Engineer: Which surface of the target, the endoribonuclease YbeY, does this nanobody cover?

Analyst: A mostly helical face and its adjoining loops, where aromatic side chains lie among charged and polar ones. The structures and effects discussed here all come from computation, not from experiment.

Engineer: The target sequence is MSLSITKRTKKPLPRLSFESMKNKVLGKKYNLSLVFSGDTLMKRLNKKYRKKDYAPNVLSFPIDKEEGEIFISTSVAERESKKFAMSYKSFIGYLFIHGMLHLKGHRHGSKMNRMERELLKSFRLS

The starting nanobody is QVQLVETGGGLVQPGGSLRLSCTASGFNFSYGIVTWYRQAPGKQRELVAVINNYFDKINYTDSVRGRFTISRDNTKNMVYLQMNSLKPEDTAVYYCNVYGSDSWGQGTQVTVSS

Here is the predicted structure of the unmutated complex.
């Protein structure tokens, strides 16, 4: 199994090609766990692992060279998509891409943001 | 390393105008989600305006809509906030930022007082 999706929230998931997106960014051999959660779990994870006391929109945890985990808050994503003038579907797609690029070792900056724009366009999310 | 510099603040009368500027080293404003925030004394930092360069969209918080205009100049790698019809409640330190970055500048003080 190369992609596992766990839903820990009642908010519906958008219709996205998560496995195609994962294979494009991380490759078919990479084993990814994608968890959709609410603010409480995200805040707890952020405090435990990043020592920050707020609920982030996405967290990425590399486990091994070809294994990792991404947590996305559906509630934070819904609120922030409205602020940033984009659909919930497109913002979840952005967060997923963002998390995967972090798993590849990219850091915030213009190169990473350019890759995000190109990937969003290729999946018709922009 | 991203470094952000805000300029253009000052003291202005109610009804007046100011234009804030944001420059960055280590970042190209043609990408990402570029934001203006403000923070009044004793209050949390709040979103003011957004240019979302992933989706070519602009947004504003309701209290400034119609009065403030965010814009960019990609040739100069600058983002601006034109602030018109200023009110005392717009008094704050204004910050620009790139969404997802933990880097913040010093901000620029805007004071609206008669």
């Amino acid at each position: 199994m190369s992609l596992s999706i766990t839903k820990r929230t009642k908010k519906p998931l958008p219709r996205l090609s998560f496995e195609s997106m994962k294979n494009k960014v991380l490759g078919k051999k990479y084993n990814l766990s994608l968890v959709f959660s609410g603010d409480t779990l995200m805040k707890r994870l952020n405090k435990k692992y990043r020592k920050k006391d707020y609920a982030p929109n996405v967290l990425s945890f590399p486990i091994d060279k070809e294994e990792g985990e991404i947590f996305i808050s559906t509630s934070v994503a819904e609120r922030e998509s409205k602020k940033f003038a984009m659909s919930y579907k497109s913002f979840i797609g952005y967060l997923f891409i963002h998390g995967m690029l972090h798993l590849k070792g990219h850091r915030h900056g213009s190169k990473m943001n350019r890759m995000e724009r190109e990937l969003l366009k290729s999946f018709r999310l922009s | 390393q991203v470094q952000l510099v805000e300029t253009g603040g000052g003291l202005v009368q109610p009804g007046g105008s100011l234009r804030l500027s944001c420059t960055a080293s280590g970042f190209n404003f043609s990408y990402g989600i570029v934001t203006w925030y403000r923070q009044a004394p004793g209050k949390q930092r709040e979103l003011v305006a957004v240019i979302n360069n992933y989706f070519d969209k602009i947004n504003y918080t309701d209290s400034v809509r119609g009065r403030f205009t965010i814009s960019r100049d990609n040739t100069k790698n600058m983002v601006y906030l034109q602030m018109n019809s200023l009110k005392p409640e717009d008094t704050a330190v204004y910050y620009c930022n790139v969404y997802g970055s933990d880097s913040w500048g010093q901000g620029t003080q805007v004071t609206v007082s008669s």

Numbering runs sequentially along each chain, not by an antibody scheme. Binder Gly32, in CDR1, only grazes target Asn113. Does Gly32Arg leave the target bound more firmly?

Analyst: No, far less firmly, by prediction. The mutant finds no reliable pose. A long, charged side chain may be hard to fit among the surrounding residues.

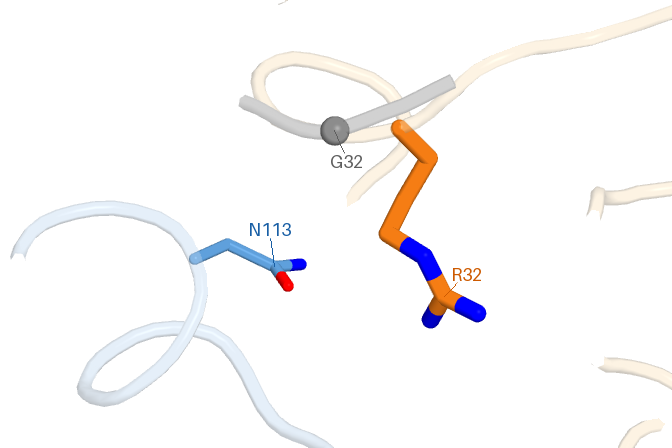
Gly32Arg near target Asn113, with the old side chain gray, the new one orange and target residues blue. Here and below, any dashes link polar atoms that lie close in one sampled model; the description keeps to bonds found in a majority of the models.

Engineer: Binder Tyr31 rests on target Asn113, Arg114 and Arg117. Binder Tyr99, in CDR3, hydrogen-bonds to target Asn57 and Glu80 and packs against Glu80, Phe84, Phe91 and Tyr94. Does Tyr31Phe with Tyr99Ile reduce affinity?

Analyst: Yes, predicted affinity falls. Phe31 keeps the same contacts, while Ile99 still meets the aromatic rings but loses the hydrogen bonds. That loss is a plausible cost, though the pair prevents a firm attribution.

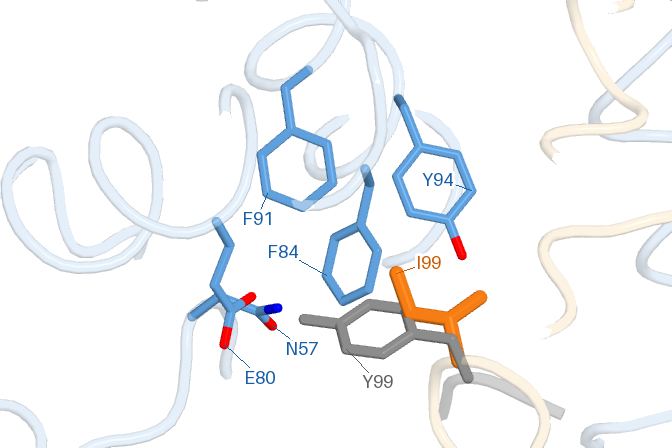
Tyr99Ile with target Asn57, Glu80, Phe84, Phe91 and Tyr94.

Engineer: Binder Ser30 has a backbone hydrogen bond to target Arg117, and binder Val34 has no lasting contact. Should Ser30Asn with Val34Leu bind worse?

Analyst: Yes, it is expected to bind far worse, with no dependable pose. Either mutation might disturb the shape of CDR1, but the contacts don't say.

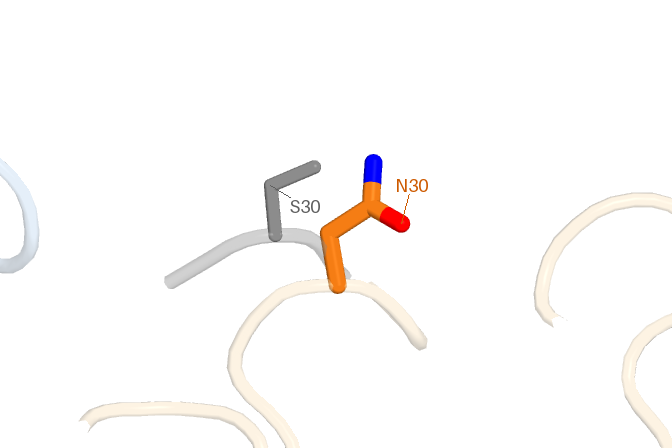
Ser30Asn, with no target residue close enough to draw.

Engineer: Binder Ile33 lies against target Phe84. Is Ile33Arg a favourable change?

Analyst: No, it is predicted to be strongly unfavourable, and no convincing complex forms. A charge probably suits this hydrophobic contact poorly.

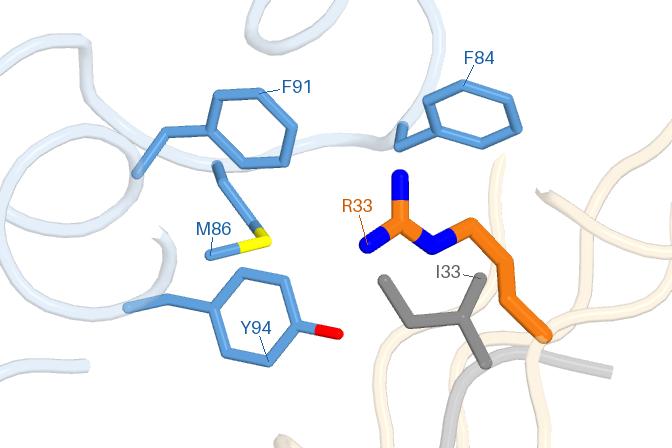
Ile33Arg with target Phe84, Met86, Phe91 and Tyr94.

Engineer: Binder Gly100, in CDR3, makes a backbone hydrogen bond to target His108. What happens to binding with Gly100Arg?

Analyst: Predicted binding increases, and this becomes the working design. Arg100 keeps that bond, packs against target His98 and His108, and hydrogen-bonds to target Asn57 and Tyr94, although binder Tyr99 stops packing on Glu80. Arginine seems to fill space that glycine left empty, with a polar tip that finds partners.

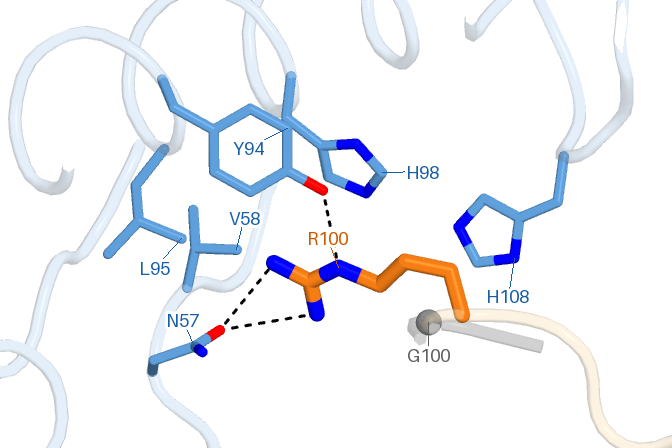
Gly100Arg with target Asn57, Val58, Tyr94, Leu95, His98 and His108.

Engineer: Binder Tyr31 lies along target Asn113, Arg114 and Arg117. Does the nanobody bind better with Tyr31Arg?

Analyst: No, far worse in the model. Arg31 makes no steady contact, the pose shifts, and binder Asn28 loses its backbone bond to target Ser110. The likely trouble is trading a flat ring for a positive charge beside the target's arginines.

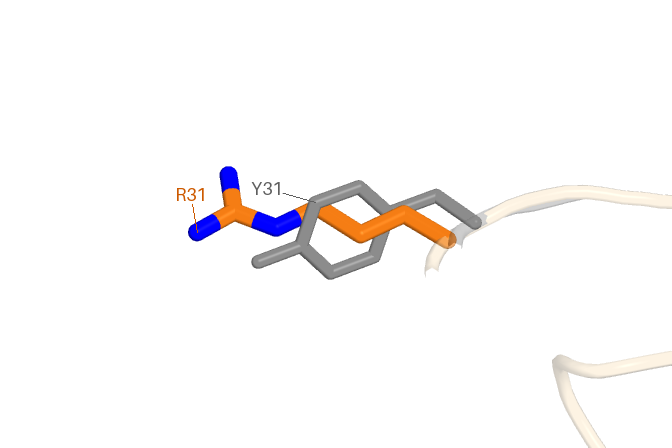
Tyr31Arg, with the old binder laid onto the new pose and no target residue close enough to draw.

Engineer: In CDR2, binder Phe55 contacts target Met86, Ser90, Leu120, Leu125 and Ser126, while Lys57 and Ile58 just brush target Ala85. Do Phe55Val, Lys57Asn and Ile58Thr together hold the target more firmly?

Analyst: Yes, more firmly by prediction, so all three enter the working design. Val55 touches only Met86 and Ser126, and Thr58 remains marginal. Binder Asn57 packs on Ala85 and hydrogen-bonds to its backbone, and binder Asn59 now packs there too. A closer fit to this target loop may outweigh the lost ring, but no mutation can be credited alone.

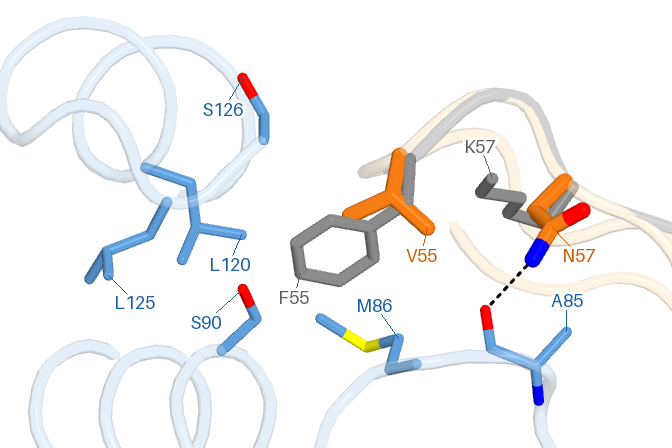
Phe55Val and Lys57Asn with target Ala85, Met86, Ser90, Leu120, Leu125 and Ser126.

Engineer: Binder Tyr54 packs against target Tyr94, Asn113, Glu116, Arg117 and Leu120, hydrogen-bonding to Asn113 and Glu116. Binder Gly32 still skims Asn113. Does Tyr54Leu with Gly32Arg reduce affinity?

Analyst: Yes, computed affinity drops. Arg32 fits this time and hydrogen-bonds to Asn113, but Leu54 reaches only Tyr94 and Arg117. Backbone bonds from binder Asn28 to target Ser110 and binder Arg100 to target His108 also vanish. The smaller leucine may make room for arginine while giving up tyrosine's polar grip.

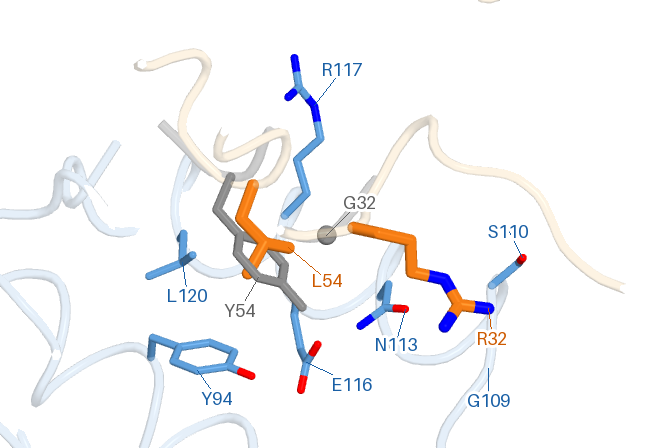
Tyr54Leu and Gly32Arg with target Tyr94, Gly109, Ser110, Asn113, Glu116, Arg117 and Leu120.

Engineer: Back at binder Ile33, which sits on target Phe84, should Ile33Asp bind worse than the working design?

Analyst: Yes, far worse, the model suggests, with no trustworthy pose. Both charge signs now fare badly here, which points to a need for a nonpolar side chain.

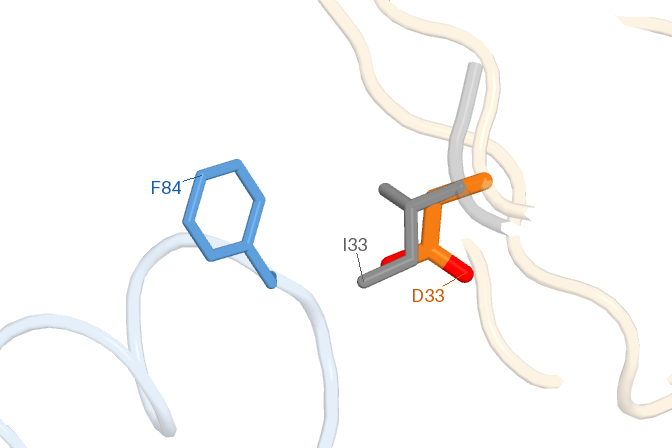
Ile33Asp laid onto the earlier design's pose, with target Phe84.

Engineer: Binder Ser101, in CDR3, has no stable contact with the target. Is Ser101Thr favourable?

Analyst: It is predicted to be neutral, and the working design keeps serine. Thr101 makes no stable contact either, so its extra methyl group presumably meets nothing.

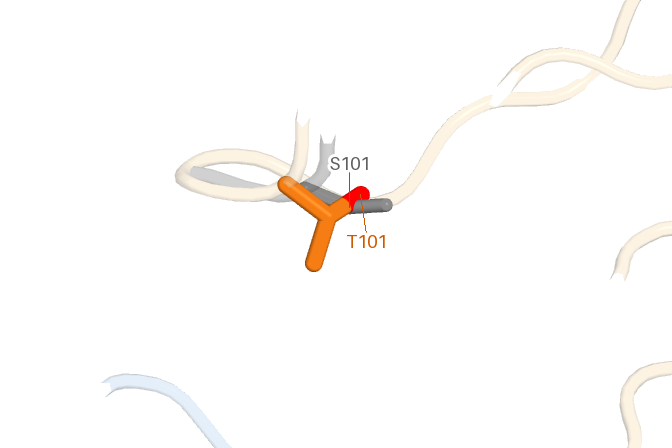
Ser101Thr, with no target residue near enough to draw.

Engineer: Binder Asp56, in CDR2, is only just in reach of target Arg117. What does Asp56Asn do to binding?

Analyst: Predicted binding stays about level, and aspartate is retained. Asn56 has no steady contact, so the charge seems to contribute little in this design.

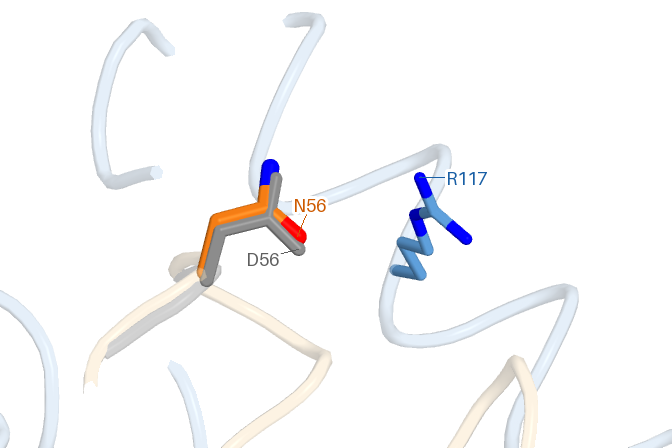
Asp56Asn with target Arg117.

Engineer: Binder Asn52 hydrogen-bonds to the backbone of target Phe84. Binder Tyr99 bonds to target Asn57 and Glu80 and packs on Phe84 and Tyr94. Is binding better with Asn52Phe and Tyr99His?

Analyst: No, it is expected to be far worse, and the pose becomes uncertain. Phenylalanine cannot make asparagine's side-chain hydrogen bond, and histidine is shorter than tyrosine. Either could be responsible.

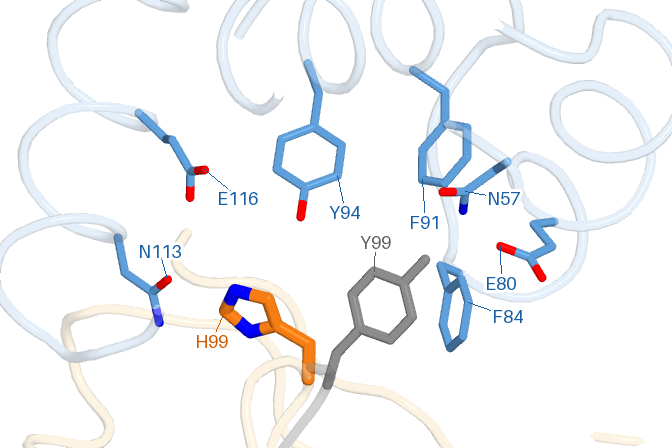
Tyr99His laid onto the earlier design's pose, with target Asn57, Glu80, Phe84, Phe91, Tyr94, Asn113 and Glu116.

Engineer: Binder Val34 makes no lasting contact, while binder Asn59 bonds to the backbone of target Lys82 and packs on Ala85. Does Val34Ile with Asn59Gly leave the target more firmly bound?

Analyst: Yes, the predicted hold is firmer, and both join the working design. Ile34 still stays off the target and Gly59 merely grazes Ala85. Binder Tyr37, in the framework, gains a hydrogen bond to target Lys83, while binder Tyr31 leaves Arg117. The nanobody may settle a little differently, but the contacts don't clearly explain the gain.

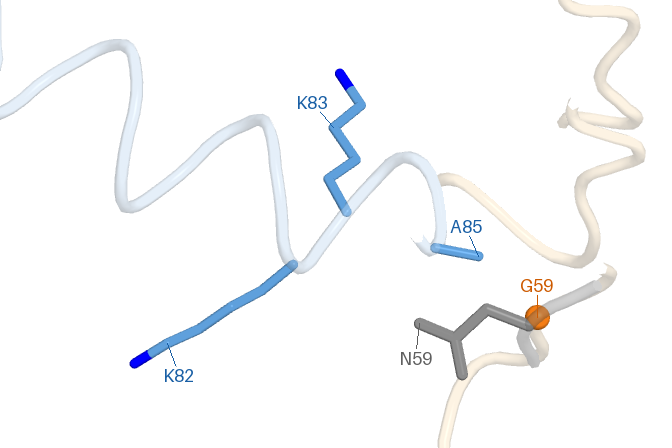
Asn59Gly with target Lys82, Lys83 and Ala85.

Engineer: Binder Gly32 skims target Asn113, Val50 packs on target Phe84, and Asp56 now forms a salt bridge with target Arg117. Do Gly32Thr, Val50Thr and Asp56Trp reduce affinity?

Analyst: Yes, predicted affinity falls sharply, and no credible pose remains. Crowding at 32, a hydroxyl against Phe84, and a bulky ring replacing the salt bridge are all possible causes.

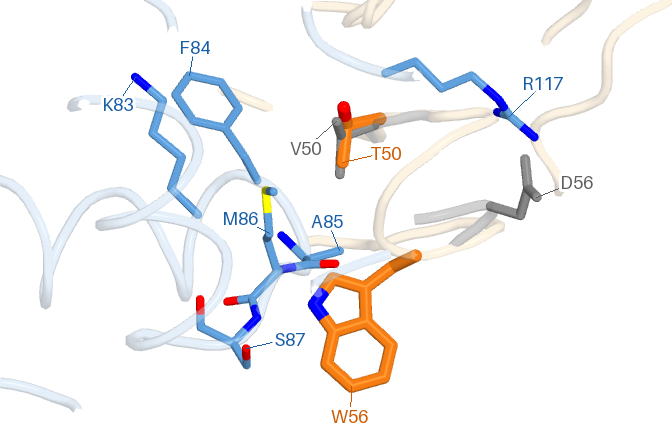
Asp56Trp and Val50Thr laid onto the earlier design's pose, with target Lys83, Phe84, Ala85, Met86, Ser87 and Arg117.

Engineer: Binder Asn57 bonds to the backbone of target Ala85. Binder Tyr99 bonds to target Asn57 and Glu80, and binder Arg100 to target Asn57, Tyr94 and His108. Should a mutant with Asn57Val, Tyr99Ile and Arg100Gln bind worse?

Analyst: Yes, worse in the model. Val57 and Ile99 pack without hydrogen-bonding, and Gln100 retains the histidine packing but bonds only to Tyr94. Binder Asp102 gains a salt bridge to target Lys52, which apparently cannot repay the lost polar contacts.

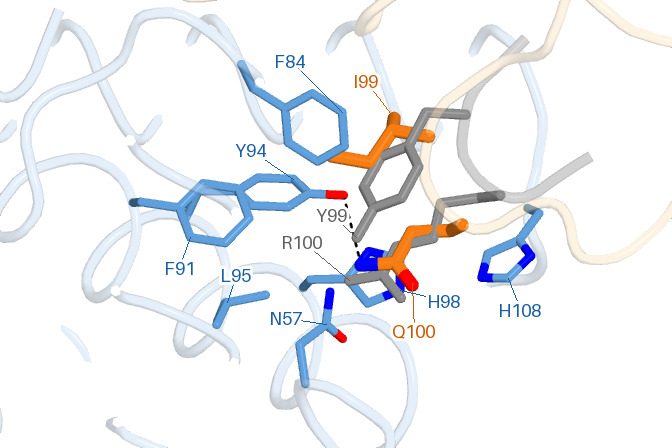
Arg100Gln and Tyr99Ile with target Asn57, Phe84, Phe91, Tyr94, Leu95, His98 and His108.

Engineer: Binder Asn28 has its backbone bond to target Ser110, Tyr31 rests on target Asn113 and Arg114, and Val50 on target Phe84. Is combining Asn28Thr, Tyr31Arg and Val50Ile favourable?

Analyst: No, it is computed to be unfavourable. Thr28 and Ile50 preserve their contacts, but Arg31 touches only Arg114, and binder Thr35 loses its packing on Phe84. Arginine at 31 is the natural suspect, given its earlier result alone.

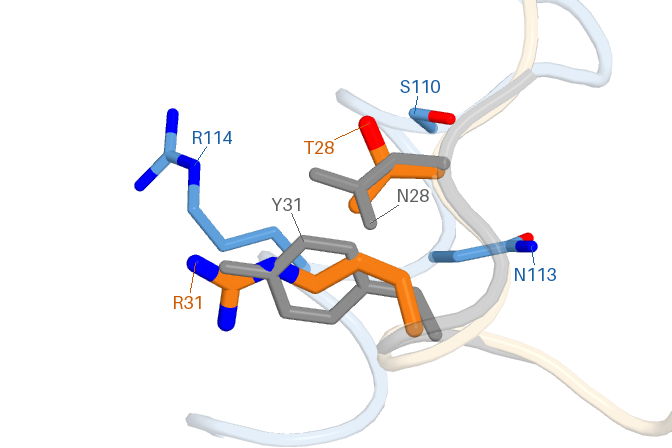
Tyr31Arg and Asn28Thr with target Ser110, Asn113 and Arg114.

Engineer: Which design is best overall?

Analyst: The one carrying Val34Ile, Phe55Val, Lys57Asn, Ile58Thr, Asn59Gly and Gly100Arg. It is predicted to bind far better than the start, with a confidently modelled interface. Its sequence is QVQLVETGGGLVQPGGSLRLSCTASGFNFSYGIITWYRQAPGKQRELVAVINNYVDNTGYTDSVRGRFTISRDNTKNMVYLQMNSLKPEDTAVYYCNVYRSDSWGQGTQVTVSS

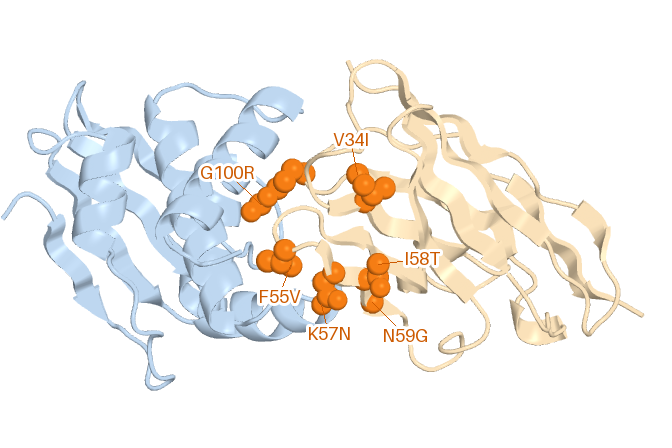
The final complex, with the target pale blue, the binder pale orange and side chains that differ from the start as orange spheres.

Engineer: What does this target want from a binder?

Analyst: The predictions favor nonpolar cover for target Phe84, from binder Ile33 and Val50, ringed by side chains that hydrogen-bond. Binder Tyr54 reaches target Asn113 and Glu116, binder Tyr99 reaches target Asn57 and Glu80, and binder Asn52 and Asn57 hold the backbone of target Phe84 and Ala85. The clearest single gain is arginine at binder 100, lying against target His98 and His108 and bonding to target Asn57 and Tyr94.

They also favor a ring at binder 31 and glycine at 32, while 55 needs no large ring and 56 and 101 tolerate conservative swaps. Avoid charge at 33 and arginine at 31. Be wary of bulk at 32, and of replacing the tyrosines at 54 and 99 with side chains that only pack, though that evidence comes from combined mutations.